# Reading the interface between a nanobody and a DUF4411 protein

The target, a DUF4411 family protein from Prevotellaceae: MEYYFDTSSLVALARYYHPFDKDGRLFDFVRSKFQNKEIIVLDAILNEAKFTSKGIALKAYPFIEEQKDLIIDTKELMPYSTKKFGNMVDKNFAVAALLNNGKVNYSIMKQVFLNSGDGKLILTMYNRLHDDKEAKICIVTEESKTGNDGKIFKKIPALCEFIGARCISLVDFLQTTSFYVEM

The starting binder, a nanobody (VHH): QVQLVESGGGLVQAGGSLRLSCAVSGRTLWFYSFGWFRQAPGKEREFVAGIKRFSGRTYVADSAKGRFTISRDNAKNSVYLQMDSLKPEDTALYYCAATDRRSSEELRSPSDYDYWGQGTQVTVSS

The two are predicted to dock like this:
């Protein structure tokens, strides 16, 4: 199983779990999973993590930035169908109620989304599932489908539903991978 | 870690076609860039065609342009070299190669690749 961490899940791991890692068991677990390509970090996610919460995630887990060959390069990724993916972004990913003020803003915000960590994660899942519908891939996120936070694009759990991708919380990831934290 | 096994080589007349296969085991293709190389007796191993990891963008040697096509099938865990309009000078031992090292450029040197198959012989008669 390949677990693709978004920025929220990396920050949550560093903020809420790392401070209680008394013997380094969590650190060693995360490092092993990253080295074995079981925890996956995209270049767009790495770039966001550098500037999110003062870089807390990369301070806690510096091996992510140091082992550049394990970072997924998304710069040349294209959807297998640019038309189908673009229509899905416009019709399903965008929050229709928030688009009623100026079409110019939407075009710019769409490009911001497509180049964001979330956009690159969804594109990666979209392509991987087209190439192999049985691919053992999953997004790990702390984003929620609940509430309207004023953003133009829906959150990762909702986006995953439209493309048929699996996503789980950080807690579910830790339970699924049989990691145990003694208190 | 990754194992590569080539097949599909053989004897073919000039102007004919062959399709080489590279069966990949151990890991999913998506993480690896692949290349096809060939080596004639007494010559250095030369680049034929490559496919980049993740994006799947392909590139070929000038000598193969318009005649050879590299492809991958992620579901079958295989990489292919379609060779059309074959010439006697295409006679060589053909190797599949792979790497999971990060690179933003085309990987045209044997030193760019970490994993190699045993090769499959292609012989083109005049």
């Amino acid at each position: 199983m390949e677990y693709y961490f978004d920025t929220s899940s990396l920050v949550a791991l560093a903020r809420y779990y790392h401070p209680f890692d008394k013997d380094g068991r969590l650190f060693d677990f995360v490092r092993s999973k990253f080295q074995n390509k079981e925890i996956i970090v995209l270049d767009a996610i790495l770039n966001e993590a550098k500037f999110t919460s003062k870089g807390i995630a990369l301070k806690a887990y510096p091996f992510i930035e140091e082992q550049k060959d394990l970072i997924i390069d998304t710069k040349e990724l294209m959807p297998y169908s640019t038309k189908k993916f673009g229509n899905m972004v416009d019709k399903n990913f965008a929050v229709a109620a928030l688009l009623n003020n100026g079409k110019v803003n939407y075009s710019i915000m769409k490009q911001v989304f497509l180049n964001s960590g979330d956009g690159k994660l969804i594109l990666t899942m979209y392509n991987r599932l087209h190439d192999d519908k049985e691919a053992k891939i999953c997004i790990v996120t702390e984003e929620s489908k609940t509430g309207n936070d004023g953003k133009i694009f829906k959150k990762i759990p909702a986006l995953c539903e439209f493309i048929g991708a699996r996503c789980i919380s950080l807690v579910d990831f830790l339970q699924t991978t049989s990691f145990y934290v003694e208190m | 870690q990754v194992q590569l096994v080539e097949s599909g080589g053989g004897l073919v007349q000039a102007g004919g076609s062959l399709r080489l296969s590279c069966a990949v085991s151990g890991r999913t293709l998506w993480f690896y860039s692949f290349g096809w190389f060939r080596q004639a007796p007494g010559k250095e191993r030369e680049f034929v065609a490559g496919i980049k990891r993740f994006s799947g963008r392909t590139y070929v040697a000038d000598s193969a342009k318009g005649r050879f096509t590299i492809s991958r099938d992620n579901a079958k865990n295989s990489v292919y070299l379609q060779m059309d309009s074959l010439k006697p000078e295409d006679t060589a031992l053909y190797y599949c190669a792979a790497t999971d090292r990060r690179s933003s450029e085309e990987l045209r040197s044997p030193s760019d690749y970490d994993y190699w198959g045993q090769g499959t012989q292609v012989t083109v008669s005049s």

The site spans target strand residues E2 and Y4, loop residues K37 and I40, the stretch from K68 to L77, which runs from helix into loop, and helical T124, R128 and D131. Numbering is sequential along each chain, not an antibody scheme.

All structures and binding changes here are computed, not measured in a laboratory. Each mutant is made from, and compared with, the best design so far, called the template.

## Mutant 1: W30V and F54M

The binder's W30, in CDR1, lies against target Y4, I72, T124 and R128. F54, in CDR2, rests on target I72 and D73. Would W30V with F54M make the binder better?

Prediction: Probably not; it looks far worse. No reliable binding pose emerges. Removing both rings plausibly strips the cover from I72, though neither edit can be blamed individually.

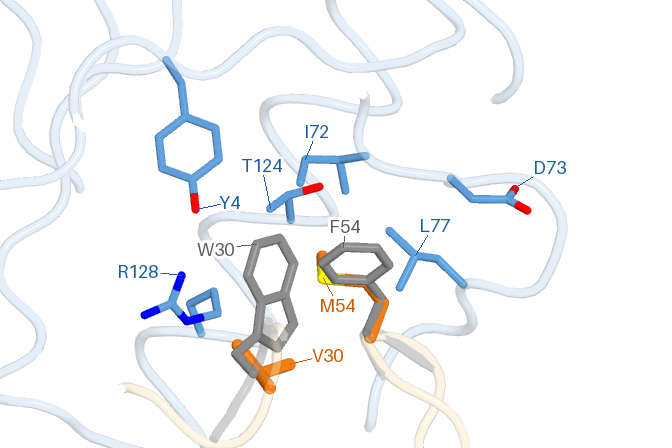
W30V and F54M laid onto the template's pose near target Y4, I72, D73 and R128, with old side chains gray, new ones orange and target residues blue. In every panel, a dashed line is a polar contact in that particular model; the description keeps to bonds found in a majority of the models.

## Mutant 2: F54Y and R102Y

R102, in CDR3, lies against target D69 and hydrogen-bonds to it through its own backbone, but sits near the like-charged K75. F54 covers I72 and D73. After F54Y and R102Y, how well does this nanobody bind?

Prediction: Probably less well than before. Y102 keeps the D69 contacts without the charge conflict, while Y54 retains I72 but leaves D73. That lost packing may outweigh the relief.

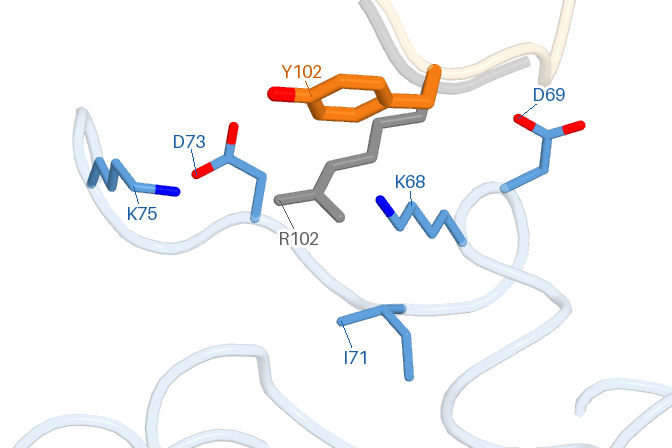
R102Y beside target D69, D73 and K75.

## Mutant 3: R53K

R53, in CDR2, hydrogen-bonds to the backbone of target D69. Is binding better after R53K, or not?

Prediction: No, it is much worse. Lysine only grazes D69. Elsewhere, binder R102 gains a bond to the I71 backbone, and binder R27 approaches the like-charged K37. Since the positive charge survives, arginine's reach and hydrogen-bonding geometry are probably what matter.

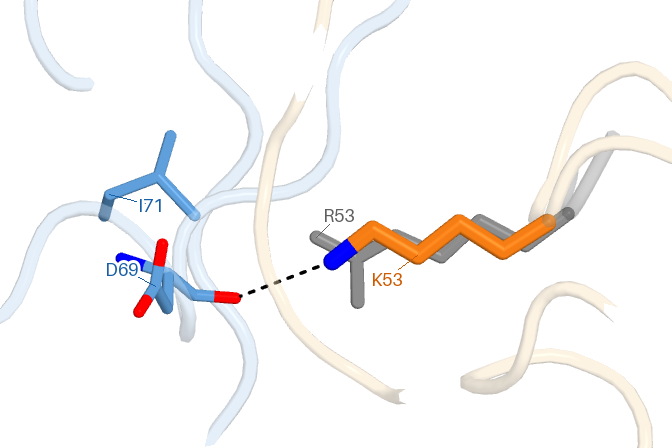
R53K beside target D69 and I71.

## Mutant 4: F31L and F54Y

F31, in CDR1, nestles among target E2, K37, I40 and I72, while F54 meets I72 and D73. Should we expect F31L with F54Y to boost binding?

Prediction: No, expect a steep decline. The binder finds no convincing placement. Leucine is hydrophobic but may lack the breadth to fill this patch, and the hydroxyl at 54 may add to the cost.

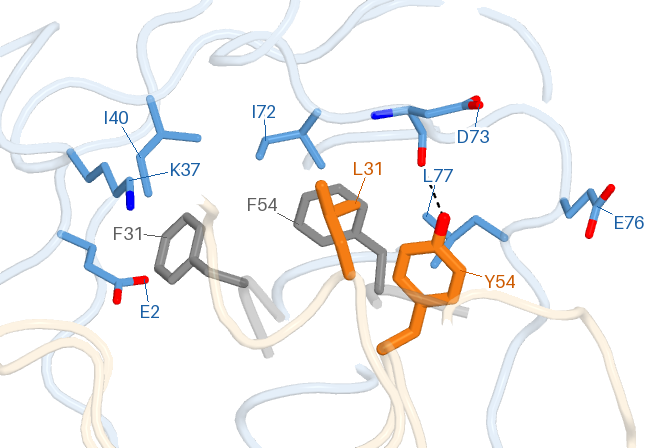
F31L and F54Y near target K37, I40, I72 and D73.

## Mutant 5: R102N

R102 contacts target D69, with its positive charge close to K75. Would R102N make the binder better?

Prediction: Probably, yes. Asparagine keeps the main-chain bond to D69 and adds hydrogen bonds to the backbones of K68 and I71. A short, neutral amide seems to suit this exposed backbone while avoiding repulsion from K75. R102N enters the template.

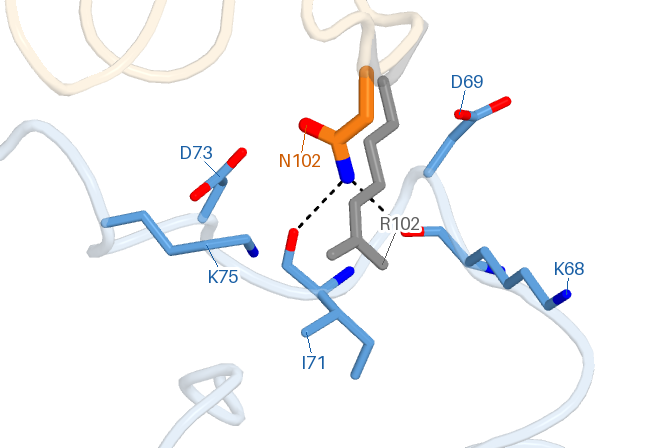
R102N among target K68, D69, I71 and K75.

## Mutant 6: R27Y and S55F

In the template, R27 of CDR1 hydrogen-bonds to the target's N36 backbone, near K37. S55, in CDR2, touches E76. After R27Y and S55F, how well does it bind?

Prediction: Probably less well than before. Y27 merely brushes N36. F55 reaches I72, E76 and L77, but its neighbor F54 loses D73. The extra ring may crowd F54, or the lost N36 bond may be responsible.

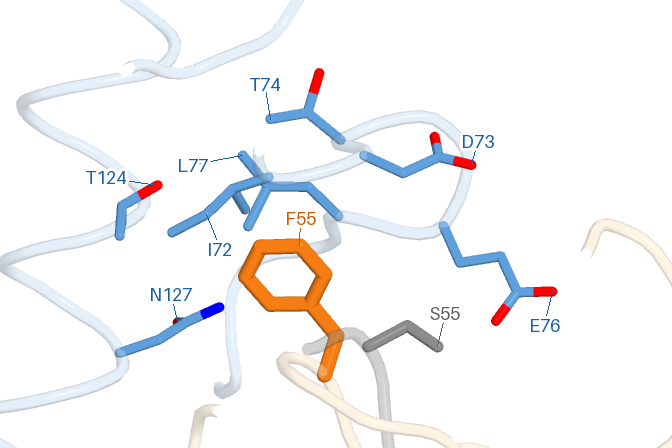
S55F beside target I72, E76 and L77.

## Mutant 7: F31A and R53K

F31 fills the patch around target I40 and I72, and R53 holds the D69 backbone. Is binding better after F31A and R53K, or not?

Prediction: No, it is far worse, with no dependable pose. R53K was already damaging alone, so alanine's share is unclear, although a methyl group can replace little of a ring's packing.

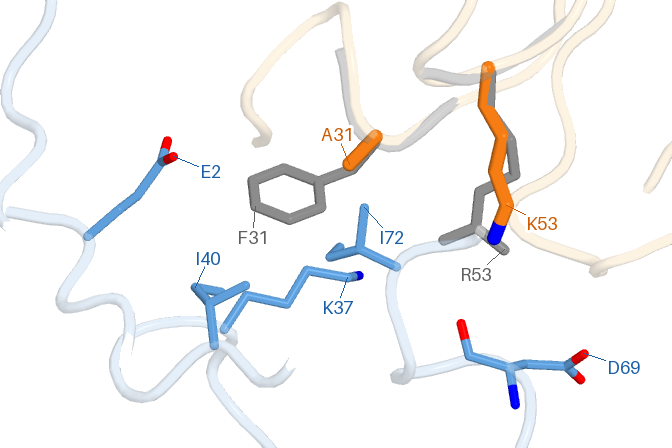
F31A and R53K laid onto the template's pose near target I40, D69 and I72.

## Mutant 8: F31M

F31 touches target E2, K37, I40 and I72. Should we expect F31M to boost binding?

Prediction: No, expect a decline. Methionine keeps K37 and I72 but gives up E2 and I40. A narrow, flexible chain apparently covers this surface less well than a flat ring.

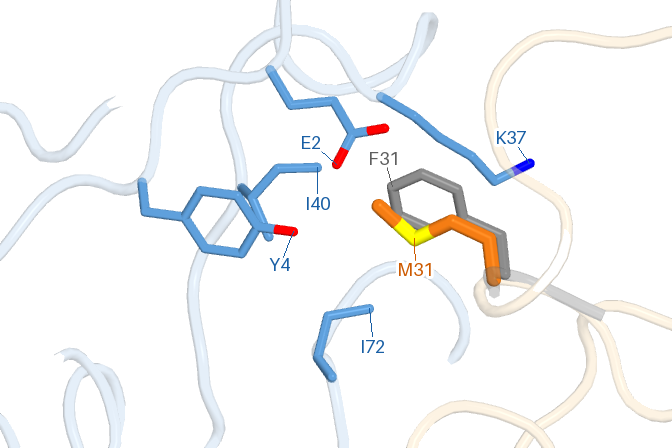
F31M among target E2, K37, I40 and I72.

## Mutant 9: F31W and R101K

F31 occupies that same patch, and R101, in CDR3, leans on target D69. Would F31W with R101K make the binder better?

Prediction: Probably, yes. W31 keeps K37, I40 and I72, trading E2 for the hydrophobic L70. K101 still rests on D69, while binder D100 loses its salt bridge to K37. The larger ring is a plausible source of the gain, but neither edit is tested alone. Both join the template.

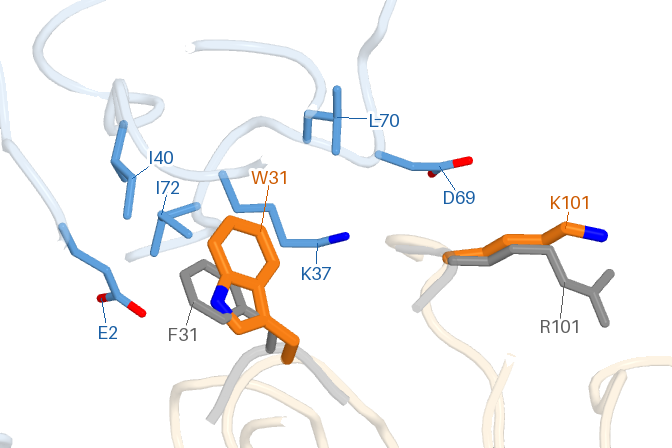
F31W and R101K near target I40, D69, L70 and I72.

## Mutant 10: R53Y and F54S

R53 bonds to the target's D69 backbone, and F54 sits over I72 and D73. After R53Y and F54S, how well does the nanobody bind?

Prediction: Probably far less well. No credible complex forms in the model. Tyrosine cannot mimic arginine's tip and serine offers little packing surface, so both holds may be gone.

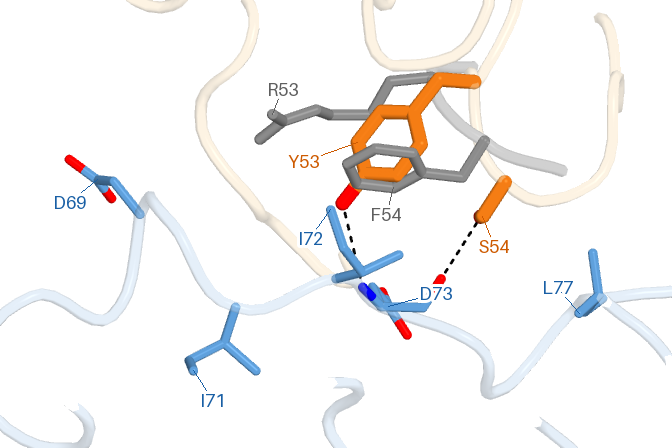
R53Y and F54S near target D69, I72 and D73.

## Mutant 11: N102L

N102 hydrogen-bonds to target K68, D69 and I71. Is binding better after N102L, or not?

Prediction: No, it is much worse. Leucine just skims K68 and D69; binder W30 also loses Y4, and K101 loses D69. Leucine is close to asparagine in size, so the missing polar group is the likely cause.

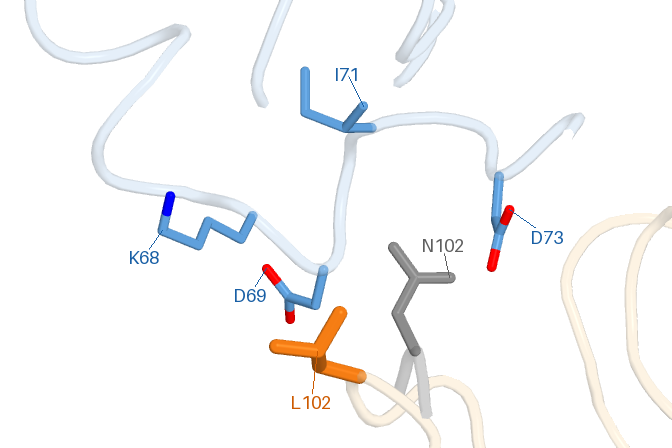
N102L among target K68, D69 and I71.

## Mutant 12: R57K and N102D

R57, in CDR2, forms a salt bridge with target E76, and N102 bonds to the K68 and I71 backbones. Should we expect R57K with N102D to boost binding?

Prediction: No, expect a decline. K57 preserves the bridge, though binder K52 loses its own to E76. D102 retains D69 but drops the K68 and I71 bonds and brings negative charge near target D73. Aspartate's inability to donate side-chain hydrogen bonds may explain this, but the edits are not separated.

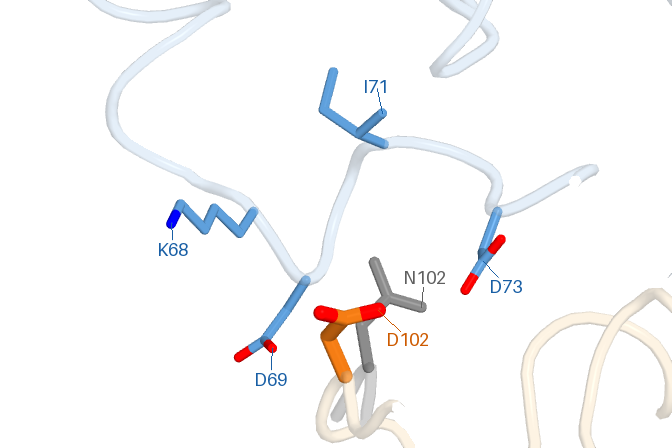
N102D among target K68, D69, I71 and D73.

## Mutant 13: F54I and D100R

F54 lies on target I72 and D73, while D100, in CDR3, now scarcely reaches D69. Would F54I with D100R make the binder better?

Prediction: Probably not; it looks far worse, and the pose becomes uncertain. Branched isoleucine may fit poorly where a flat ring lay, or the charge reversal may disturb CDR3.

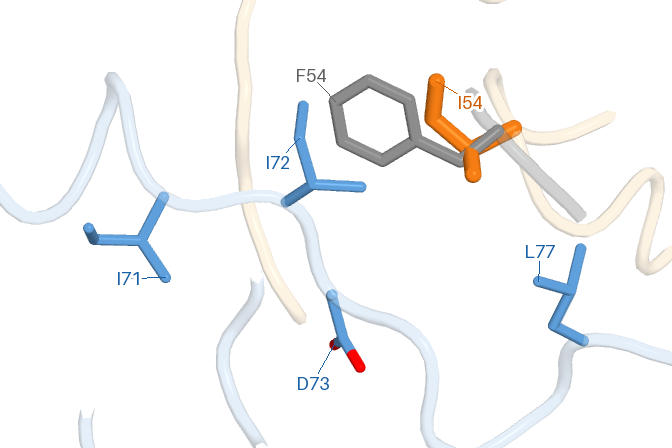
F54I near target I72, D73 and L77.

## Mutant 14: F54Y

This edit adds only a hydroxyl to the ring resting on target I72 and D73. After F54Y, how well does it bind?

Prediction: Probably much less well. Y54 keeps both contacts, binder W31 loses L70, and D100 regains its bridge to K37. These shifts do not readily explain so large a drop. The hydroxyl may be hard to accommodate, although mutant 2 suffers less, in a different background.

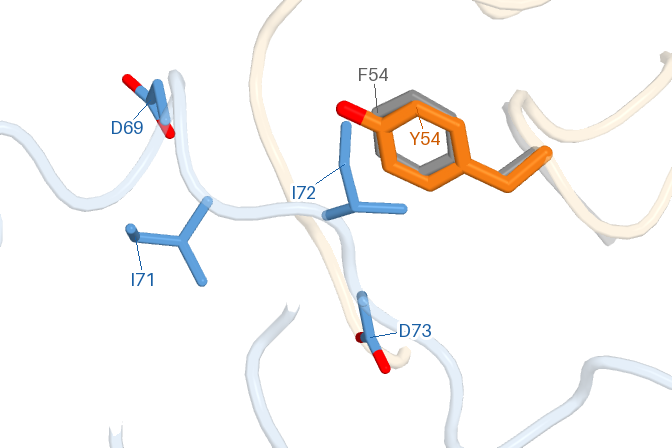
F54Y beside target I71, I72 and D73.

## Mutant 15: R27F and L29A

In the present template, neither R27 nor L29 of CDR1 touches the target consistently. Is binding better after R27F and L29A, or not?

Prediction: Better, yes. F27 settles against target K37, A29 stays out of contact, and binder W30 loses Y4. A ring can pack along lysine's hydrocarbon chain where arginine risks repulsion, though L29A may also help by reshaping the loop. The template takes both edits.

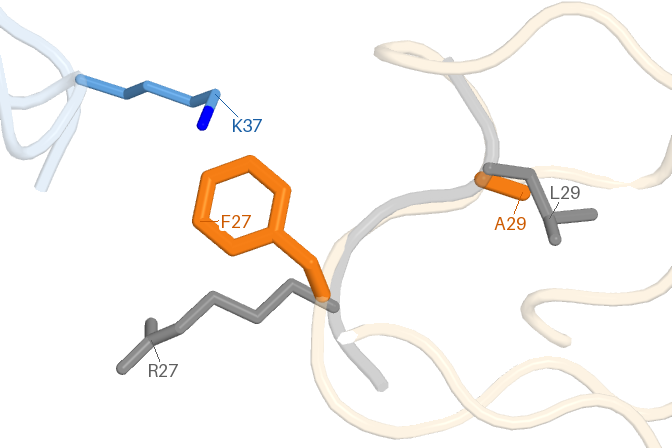
R27F and L29A near target K37.

## Mutant 16: R53S and F54T

R53 still holds the target's D69 backbone, next to F54 on I72 and D73. Should we expect R53S with F54T to boost binding?

Prediction: No, expect a sharp decline. The model cannot place the binder with confidence. These small polar side chains presumably supply neither arginine's reach nor the ring's surface.

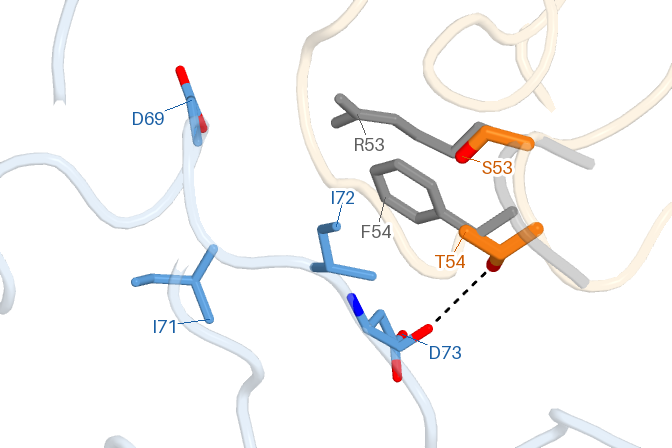
R53S and F54T near target D69, I72 and D73.

## Mutant 17: S55G and N102R

S55 touches target E76, and N102 bonds to K68, D69 and I71. Would S55G with N102R make the binder better?

Prediction: Probably not; it looks far worse. G55 loses E76, and binder F54 slips off D73. R102 keeps only the D69 bond and again approaches K75. Undoing mutant 5 likely costs something, and glycine may loosen CDR2 as well.

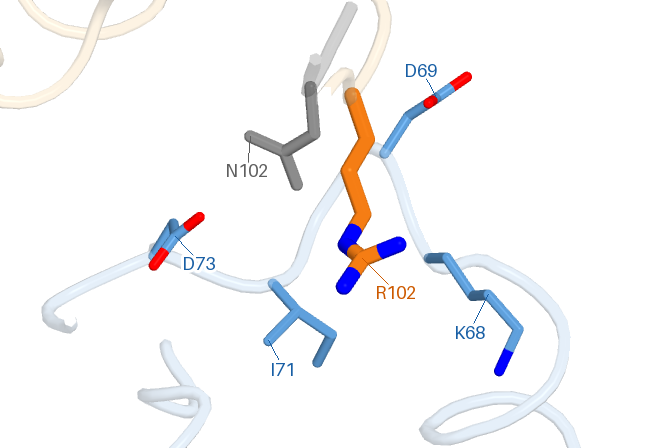
N102R among target K68, D69 and I71.

## Mutant 18: F27E and W31Y

F27 rests on target K37. W31 contacts K37, I40, L70 and I72, and now hydrogen-bonds to E2. After F27E and W31Y, how well does the nanobody bind?

Prediction: Probably less well than before. E27 forms a salt bridge with K37, and Y31 keeps the E2 bond and most of the packing but misses L70. An exposed ion pair may not repay the lost hydrophobic contact.

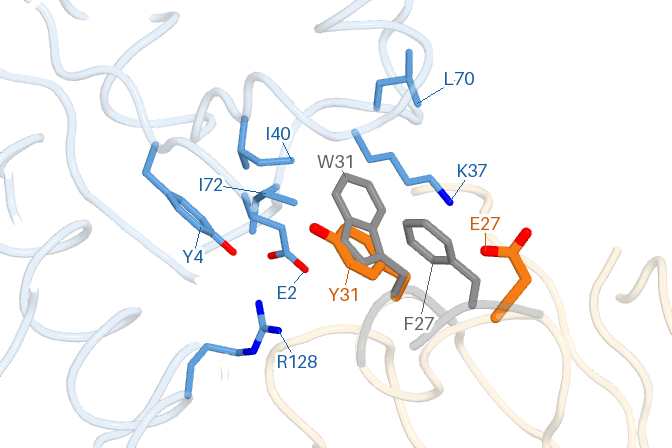
F27E and W31Y near target E2, K37, I40 and L70.

## What this target wants

The best design is mutant 15, which carries R27F, L29A, F31W, R101K and R102N. It is predicted to bind far better than the start, with a confidently modelled interface.

Its sequence: QVQLVESGGGLVQAGGSLRLSCAVSGFTAWWYSFGWFRQAPGKEREFVAGIKRFSGRTYVADSAKGRFTISRDNAKNSVYLQMDSLKPEDTALYYCAATDKNSSEELRSPSDYDYWGQGTQVTVSS

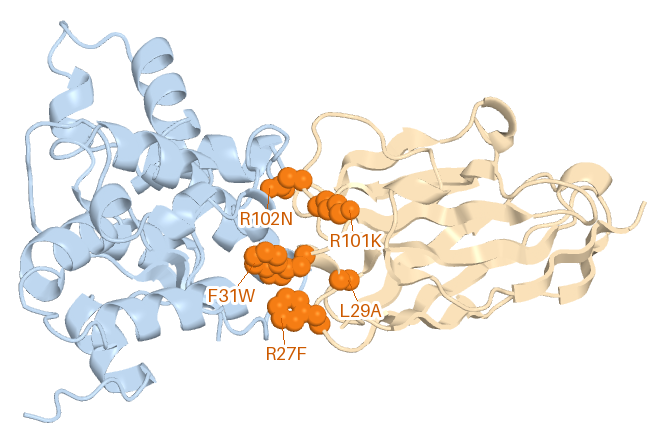
The whole final complex, target pale blue and binder pale orange, with side chains that differ from the start as orange spheres.

The predictions favor aromatic rings around target I72: tryptophan at binder position 31, reaching I40 and L70, phenylalanine at 54, and W30 extending toward T124 and R128, although W30 is never changed alone. F27 on target K37 is also favored, at least alongside A29.

Along the target backbone from K68 to I71, they favor specific hydrogen-bond donors: arginine at binder position 53 and asparagine at 102. At the edges, the best design keeps binder S55 and R57 on target E76, K101 on D69, and framework N74 bonded to D131.

They weigh against smaller side chains at 31, a charged or purely hydrophobic residue at 102, and even the conservative swaps R53K and F54Y. An added salt bridge or extra contact does not guarantee better predicted binding, especially when existing packing is lost with it.